Designing a minibinder for a ComEA family DNA-binding protein

The target is a ComEA family DNA-binding protein from Chloroflexota.

Target sequence: MSIHVAGAAERPGVYLLPHGSIVQDALDAAGGPTSSADLDRINLAADLEDGQRVYVPQMTASGTSTGEETHTSEIDPELMININTAGAAELELLPGIGPSLAKEIMDHRSANGLFNTADDLLAVSGIGPAKVEQIRDLITFH

Starting binder, 78 residues: SLSSFDMRLANRIKREAMREYIRRYGERFSSRLVIEDMREFLERNYGGYGFSPEEVRELMQMFHLGIVKYARRLRRAR

Predicted starting complex, target first:
Amino acid sequence: MSIHVAGAAERPGVYLLPHGSIVQDALDAAGGPTSSADLDRINLAADLEDGQRVYVPQMTASGTSTGEETHTSEIDPELMININTAGAAELELLPGIGPSLAKEIMDHRSANGLFNTADDLLAVSGIGPAKVEQIRDLITFH
Amino acid sequence: SLSSFDMRLANRIKREAMREYIRRYGERFSSRLVIEDMREFLERNYGGYGFSPEEVRELMQMFHLGIVKYARRLRRAR
Repeated sequence: MSIHVAGAAERPGVYLLPHGSIVQDALDAAGGPTSSADLDRINLAADLEDGQRVYVPQMTASGTSTGEETHTSEIDPELMININTAGAAELELLPGIGPSLAKEIMDHRSANGLFNTADDLLAVSGIGPAKVEQIRDLITFH
Repeated sequence: SLSSFDMRLANRIKREAMREYIRRYGERFSSRLVIEDMREFLERNYGGYGFSPEEVRELMQMFHLGIVKYARRLRRAR
């Protein structure tokens, strides 16, 4: 599970953590909080999701910070690429997906039915596990 | 990709396109709008550069990812 730690951490960056890890584990992997970190604004016990950005807020004079725990903020589904309805131009927005693979994806869903998970894309010739991991966070199915 | 274009220029183009997108559309996000806005931006501001279709696709991919990350940051920063 890849986690991006940013903000008031000693070593901001991307870290590999076991599934089931919590925000505190990501912060610990990044060397812990800096002296300016506002830990009251972050839920250290929150579960992590693959590809999540953990922002560690800094303290301010007013107590306002730019960080929060992961809330149910929806990523706008129209900004994600719906693999089952997207045309070629939208599919080509995905890293590693060119015109040929976009056509293969469209042909596959026409011939074999809709994709239900990112791993279903492994059935498309030219899409392997590495490519699926590159695009998993950019696609939706409904 | 085997793109030969300068990544420094590509990042500048992405930042400029994102700034203009945000100015025009604010917090309205969609993949179709990303495609249309970036295509128009490149034609208007970089039409004389002769980017290949592959380079344009790479710029589009960079721009889309930038907008996705920006939208996620906005929603987490409330």

All structures and outcomes here are computed rather than measured, and real binding may differ.

The first candidate is F29Y/H64I/R72Y. The binder's Phe29 rests on target Leu79, His64 hydrogen-bonds to the Leu79 backbone and touches Ile81 and Leu93, and Arg72 hydrogen-bonds to the target's Asp137 backbone. Benchmarked against the starting design, which is the parent, it ranks far lower for predicted binding. No reliable pose emerges. Lost hydrogen bonds may contribute, but no substitution can be singled out.

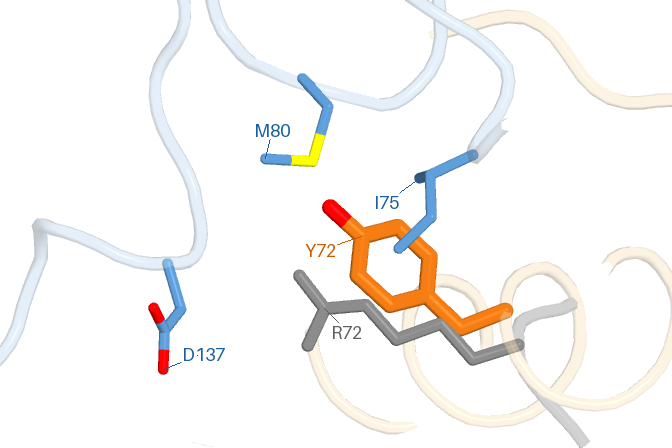
R72Y is overlaid on the parent's pose near Ile75, Met80 and Asp137, with the old side chain gray, the new one orange and target residues blue. Only one of the repeated predictions is pictured each time, with dashes for its possible hydrogen bonds; a bond that most other predictions lack is treated as absent in the text.

Next is R32Y/R57M. Binder Arg32 grazes target Glu90, while Arg57 lies against Glu92, Gly98 and Pro99. Compared with the parent, the pair is predicted to reduce affinity. The pose is uncertain, though removing two positive charges near glutamates is a plausible cost.

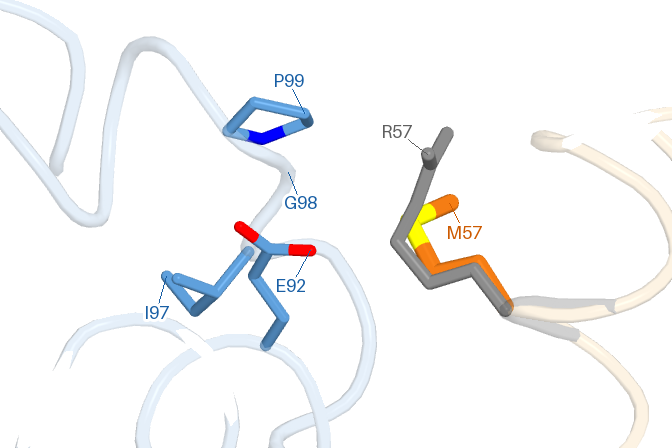
R57M is overlaid on the parent's pose near target Glu92, Gly98 and Pro99.

In S30I/Q61N/R73M, binder Ser30 only brushes target Glu78 and Leu79, and Arg73 has no steady partner. Gln61 hydrogen-bonds to the target backbone at Glu92 and Leu94 and packs against Leu93 and Leu94. Introducing these substitutions sharply lowers predicted affinity. The binder cannot be placed with confidence; asparagine may be too short for those bonds yet too polar for the leucines.

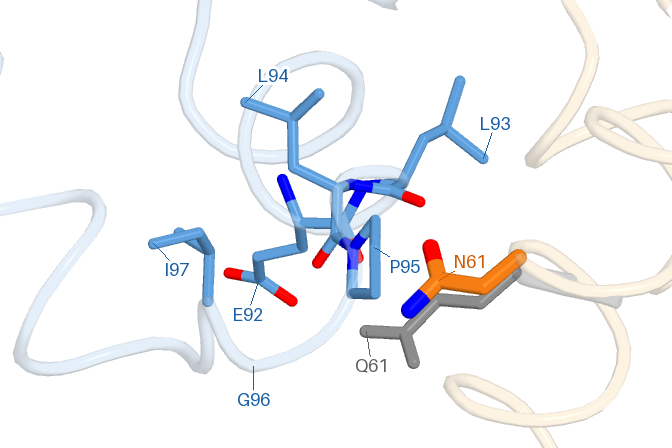
Q61N is overlaid on the parent's pose near target Glu92, Leu93 and Leu94.

F29L/S31A/R75F alters the binder's Phe29, on target Leu79; Ser31, which bonds to Glu90 and, backbone to backbone, to Glu78; and Arg75, which bonds to the Glu74 backbone. It leaves a weaker predicted binder, with no dependable pose. Alanine and phenylalanine cannot make side-chain hydrogen bonds, which may matter on this acidic stretch.

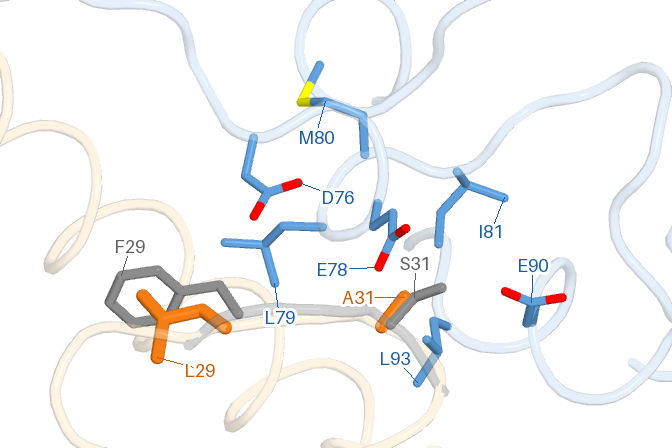
S31A and F29L are overlaid on the parent's pose near target Glu78, Leu79 and Glu90.

S30G/A77D/R78P changes the binder's peripheral Ser30, beside target Glu78 and Leu79, and two terminal residues without steady contacts. Carrying it, the binder is probably weaker than the parent. The pose is unresolved, and the old contacts offer little explanation.

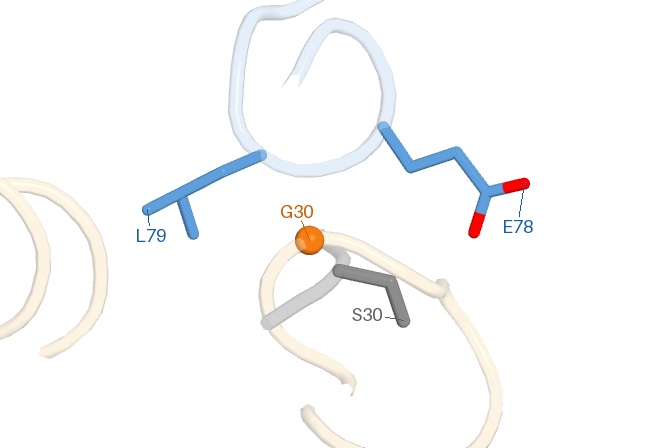
S30G is overlaid on the parent's pose near target Glu78 and Leu79.

L65A/A71M concerns the binder's third helix, where Leu65 meets target Leu138 and Ala71 skims Leu79. With these substitutions, the complex is expected to form less readily. No clear pose results; alanine could leave a gap at Leu138, or methionine could crowd Leu79.

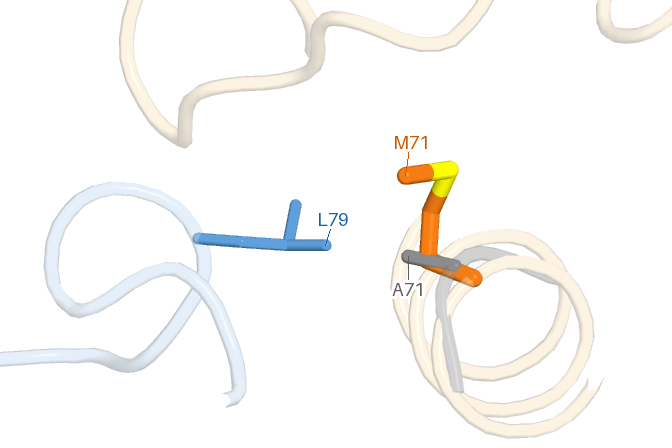
A71M is overlaid on the parent's pose near target Leu79.

D37L/Q61V/R76L replaces two binder residues without steady contacts, along with Gln61 and its bonds to the target's Glu92 and Leu94 backbone. Against the parent, it ranks far higher for predicted binding and becomes the new parent. The pose shifts, and Val61 sits on target Leu93 and Pro95, while both new leucines lack steady contacts. A compact hydrophobic group seems to suit this patch, although the leucines could help indirectly, perhaps by stabilizing their helices.

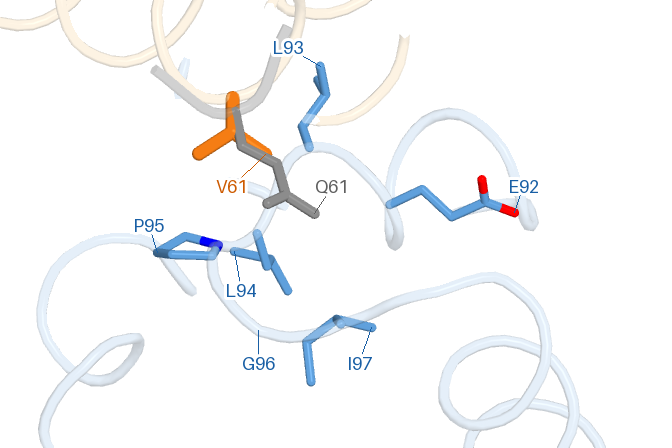
Q61V is shown with target Glu92, Leu93, Leu94 and Pro95.

H64F acts alone on the binder histidine that bonds to the target's Leu79 backbone and touches Ile81 and Leu93. Compared with the parent, it is predicted to enhance affinity, and it is carried forward. Phe64 nestles among target Leu79, Ile81, Leu93 and Leu138. In the adjusted pose, binder Ser30 reaches Glu78 and Arg75 reaches Ile75, while Val68 leaves Leu79. Filling this hydrophobic hollow apparently outweighs the lost hydrogen bond.

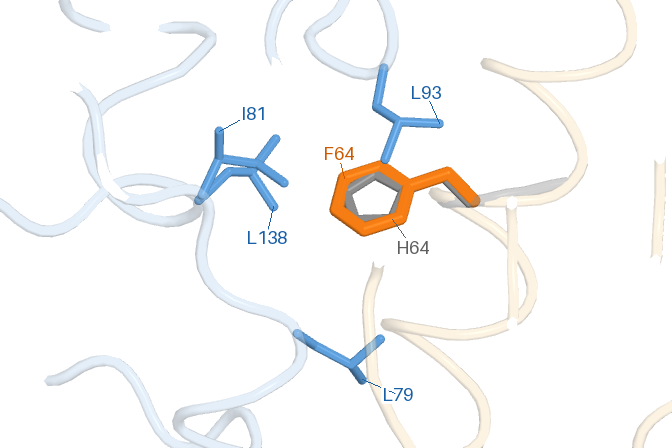
H64F is shown with target Leu79, Ile81, Leu93 and Leu138, the old binder overlaid on the new pose.

I35L/R57N/F64L changes the binder's Phe64 in that hollow, Ile35 on target Ala89, Glu90 and Leu93, and Arg57 on Glu92 and Pro99. Introducing it greatly lowers predicted affinity, and no trustworthy pose remains. Leucine may underfill the hollow, but the other substitutions could be equally responsible.

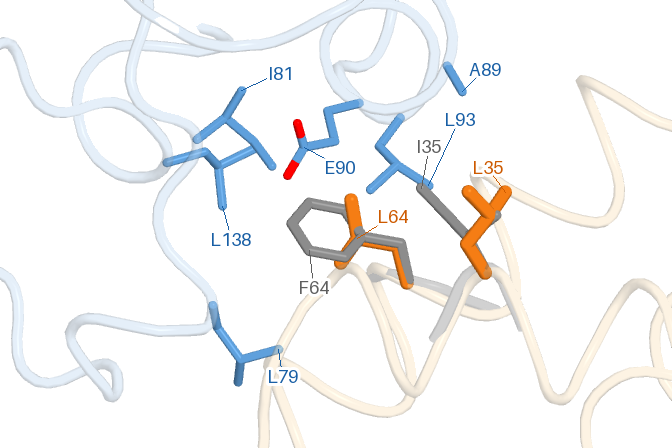
F64L and I35L are overlaid on the parent's pose near target Leu79, Ile81, Ala89 and Leu93.

For F29L/V34A/M62F, binder Phe29 covers target Asp76 and Leu79, Val34 lightly touches Leu79 and Leu93, and Met62 has no steady partner. The combination leaves a weaker predicted binder. Leu29 keeps the same neighbors, but neither Ala34 nor Phe62 engages the target. As the pose moves, binder Ser30 loses Glu78, Ser31 its Glu90 bond and Phe64 its Leu138 contact, suggesting that smaller groups around Leu79 loosen the fit.

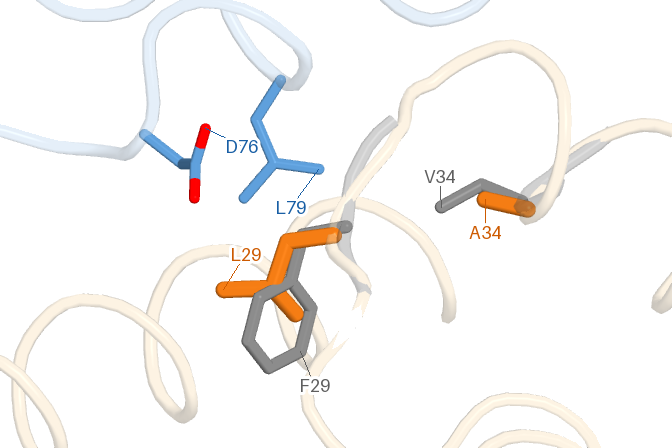
F29L and V34A are shown with target Asp76 and Leu79, the old binder overlaid on the new pose.

In R39Y/L65Y/L76T, binder Arg39 grazes target Ala89, Leu65 spans Pro95 and Leu138, and Leu76 lacks steady contact. Carrying these substitutions, the binder is probably much weaker than the parent. Tyr65 retains only Leu138, Tyr39 and Thr76 hold nothing steadily, and the pose shifts, parting binder Arg75 from Ile75. Tyrosine may fit poorly at 65, and threonine is also a poorer helix former than leucine.

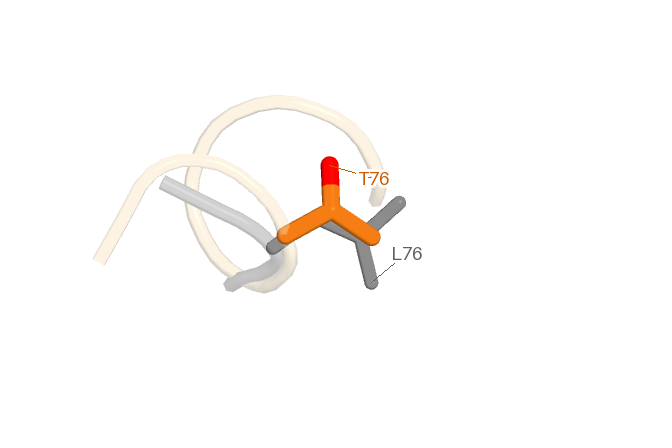
L76T is shown with the old binder overlaid on the new pose and no target residue near enough to draw.

S31W/V61L/L65V replaces binder Ser31, bonded to target Glu78 and Glu90, together with Val61 and Leu65, which share Pro95 and touch Leu93 and Leu138 respectively. With these changes, the complex is expected to form far less readily. Its geometry is uncertain. Tryptophan may be too bulky for the serine's place, and exchanging valine and leucine may spoil the packing.

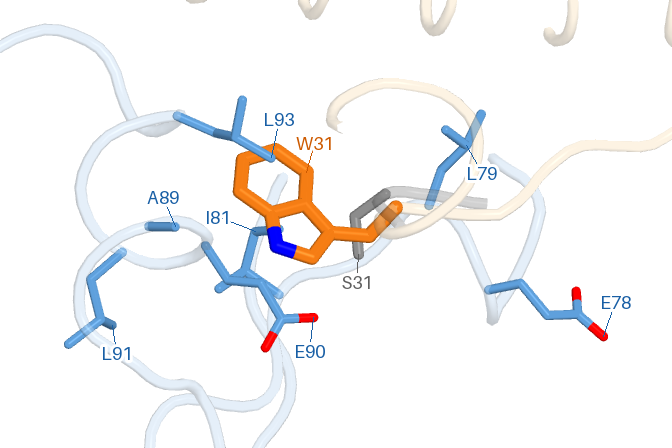
S31W is overlaid on the parent's pose near target Glu78, Leu79 and Glu90.

R57M by itself tests the binder arginine lying on target Glu92 and Pro99. Benchmarked against the parent, it ranks lower for predicted binding. Met57 keeps Glu92 but loses Pro99, and new contacts from binder Arg72, with Ile75 and through a salt bridge to Asp137, do not compensate. Arginine's reach or charge probably matters here.

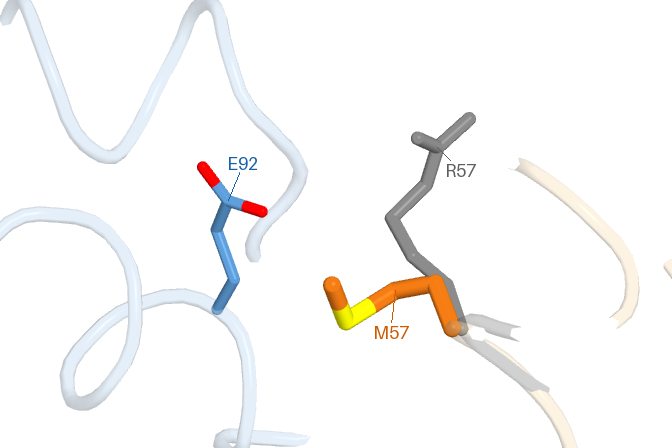
R57M is shown with target Glu92, the old binder overlaid on the new pose.

L2P/I67M changes binder Leu2, which has no steady contact, and Ile67, which packs against target Leu79. Relative to the parent, the pair is predicted to enhance affinity and is adopted. Pro2 makes no steady contact either, and Met67 only skims Leu79. The binder resettles: Val34 packs against Leu79, Ser31 against Glu90, and Phe29 trades packing on Asp76 for a backbone hydrogen bond, while Ser30 and Ser31 release Glu78. The gain may come from this reseating, which cannot be assigned to either substitution.

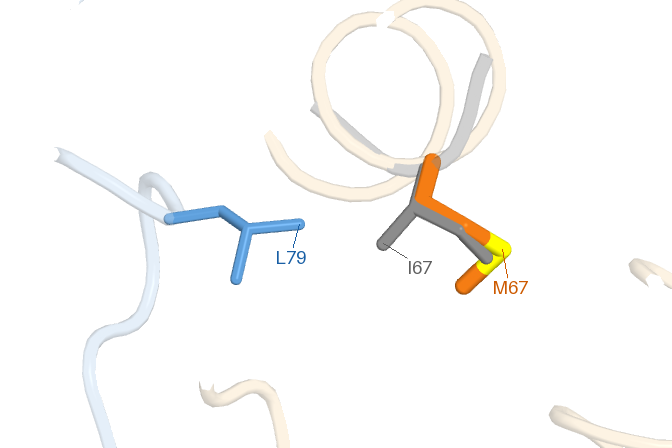
I67M is shown with target Leu79, the old binder overlaid on the new pose.

R57Y replaces the binder arginine, now against target Gly98 and Pro99. Introducing it lowers predicted affinity substantially. Tyr57 touches Glu92 and Pro99, and the shifted pose brings binder Phe64 back to Leu138. Since tyrosine reaches Pro99 and still falls behind, as methionine does, the likelier requirement is positive charge near Glu92.

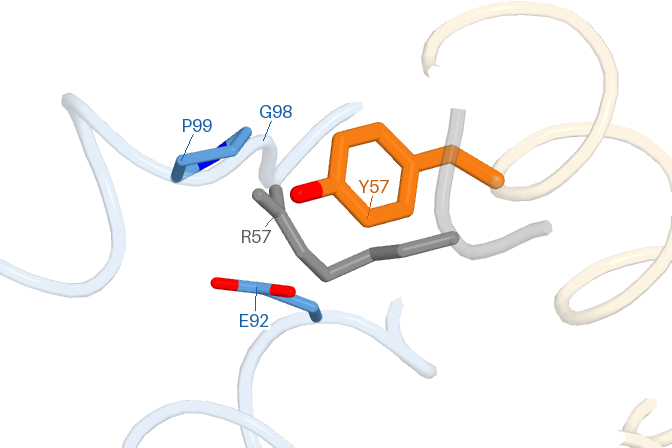
R57Y is shown with target Glu92, Gly98 and Pro99.

In E27Q/S30V, binder Glu27 forms a salt bridge with target Arg53, and Ser30 brushes Leu79. The pair leaves a weaker predicted binder. Gln27 has no steady partner, Val30 remains marginal, and binder Ser31 stops packing on Glu90 as the pose moves. Losing the charge pair is a plausible cause.

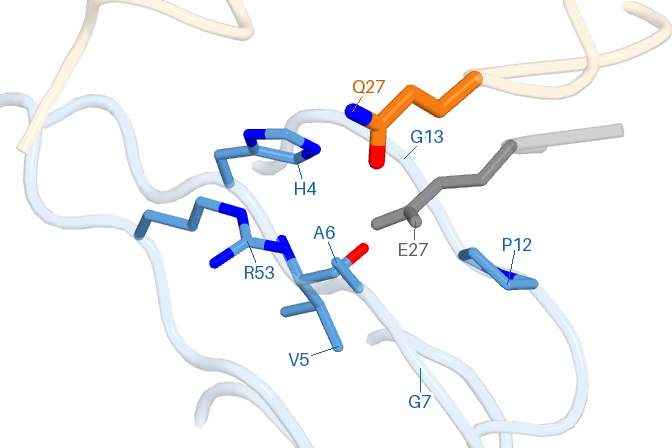
E27Q is shown with target Arg53 and nearby residues including His4, Ala6 and Pro12.

E27D/V34A shortens both the binder glutamate paired with target Arg53 and the valine on Leu79. Carrying it, the binder is probably far weaker than the parent. Neither new residue holds a contact. In the shifted pose, binder Phe29 loses its Asp76 bond and Ser31 its Glu90 packing, although Ser31, Arg57 and Arg75 pick up Glu78, Glu92 and Glu74 respectively. Aspartate keeps the charge but may lack the reach, and alanine may leave Leu79 less covered.

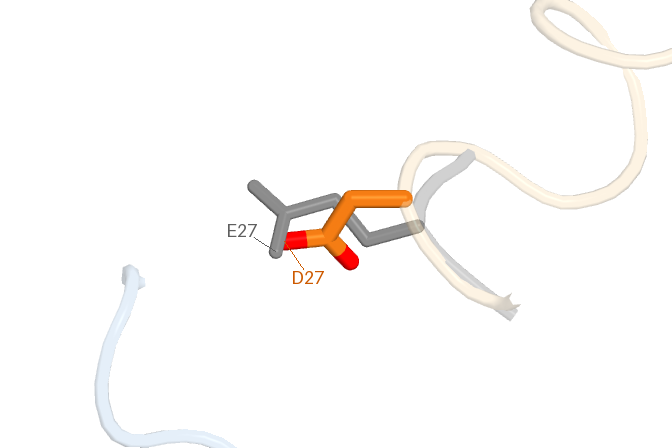
E27D is shown with the old binder overlaid on the new pose and no target residue near enough to draw.

F29W/V61I enlarges binder Phe29, which rests on target Leu79 and bonds to the Asp76 backbone, and Val61, on Leu93 and Pro95. With both substitutions, the complex is expected to form less readily. Ile61 keeps the same partners, while Trp29 packs on Asp76 and Leu79 without the bond. The pose shifts, costing binder Ser31 and Val34 their packing on Glu90 and Leu79, so extra bulk at either site may unseat the second helix.

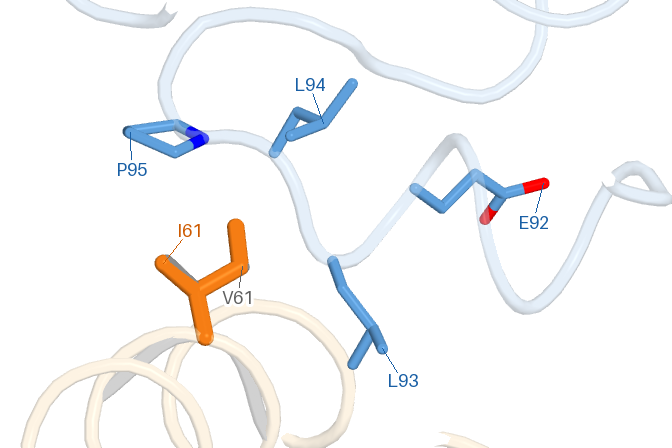
V61I is shown with target Leu93 and Pro95, the old binder overlaid on the new pose.

F29Q changes only the binder phenylalanine beside target Asp76 and Leu79. Against the parent, it ranks lower for predicted binding. Gln29 still touches Leu79 but loses the backbone bond; in the altered pose, binder Val34 leaves Leu79 and Phe64 gains Leu138. Phenylalanine's particular shape may position this loop, since the tyrosine, leucine and tryptophan candidates also fall behind, albeit with other substitutions present.

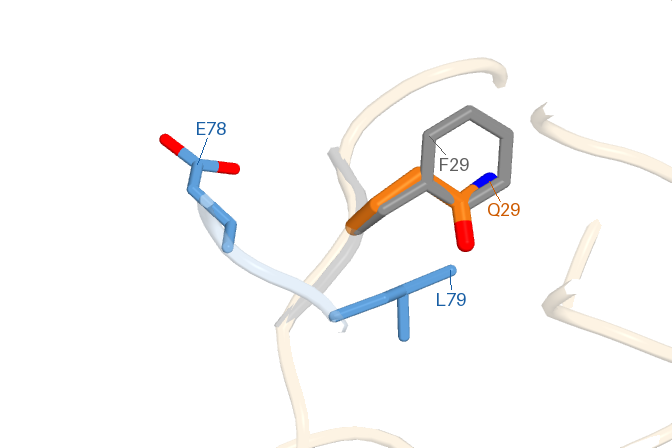
F29Q is shown with target Glu78 and Leu79, the old binder overlaid on the new pose.

The best design carries L2P/D37L/Q61V/H64F/I67M/R76L. It is predicted to bind far better than the starting design, with a confidently modelled interface.

Final sequence: SPSSFDMRLANRIKREAMREYIRRYGERFSSRLVIELMREFLERNYGGYGFSPEEVRELMVMFFLGMVKYARRLRLAR

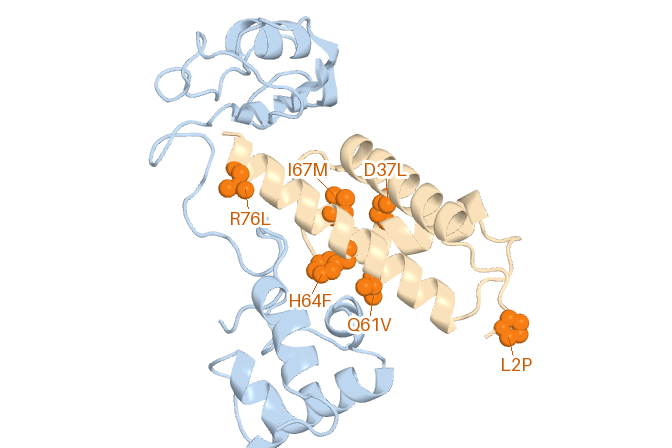
The final complex is shown with the target pale blue, the binder pale orange and side chains that differ from the start as orange spheres.

The predictions favor close hydrophobic coverage of the target's Leu79, Ile81, Leu93, Pro95 and Leu138. On the binder, that means phenylalanine at 64, preferred over histidine in isolation, and phenylalanine at 29, preferred over glutamine. Compact Val61 and Leu65 flank Pro95, Val34 and Val68 help cover Leu79, and Ile35 and Met60 meet Leu93, though none of these is tested alone.

Around this core, the predictions favor arginine at binder position 57 near target Glu92 and Pro99 and, less certainly, glutamate at 27 to reach Arg53, a small hydrogen-bonding serine at 31 for Glu90, and arginine at 72 for the Asp137 backbone. They argue against uncharged replacements at 57 and, on the evidence of combined substitutions, against shrinking the side chains at 27, 34, 64 or 65 or adding bulk at 29, 31, 61 or 65.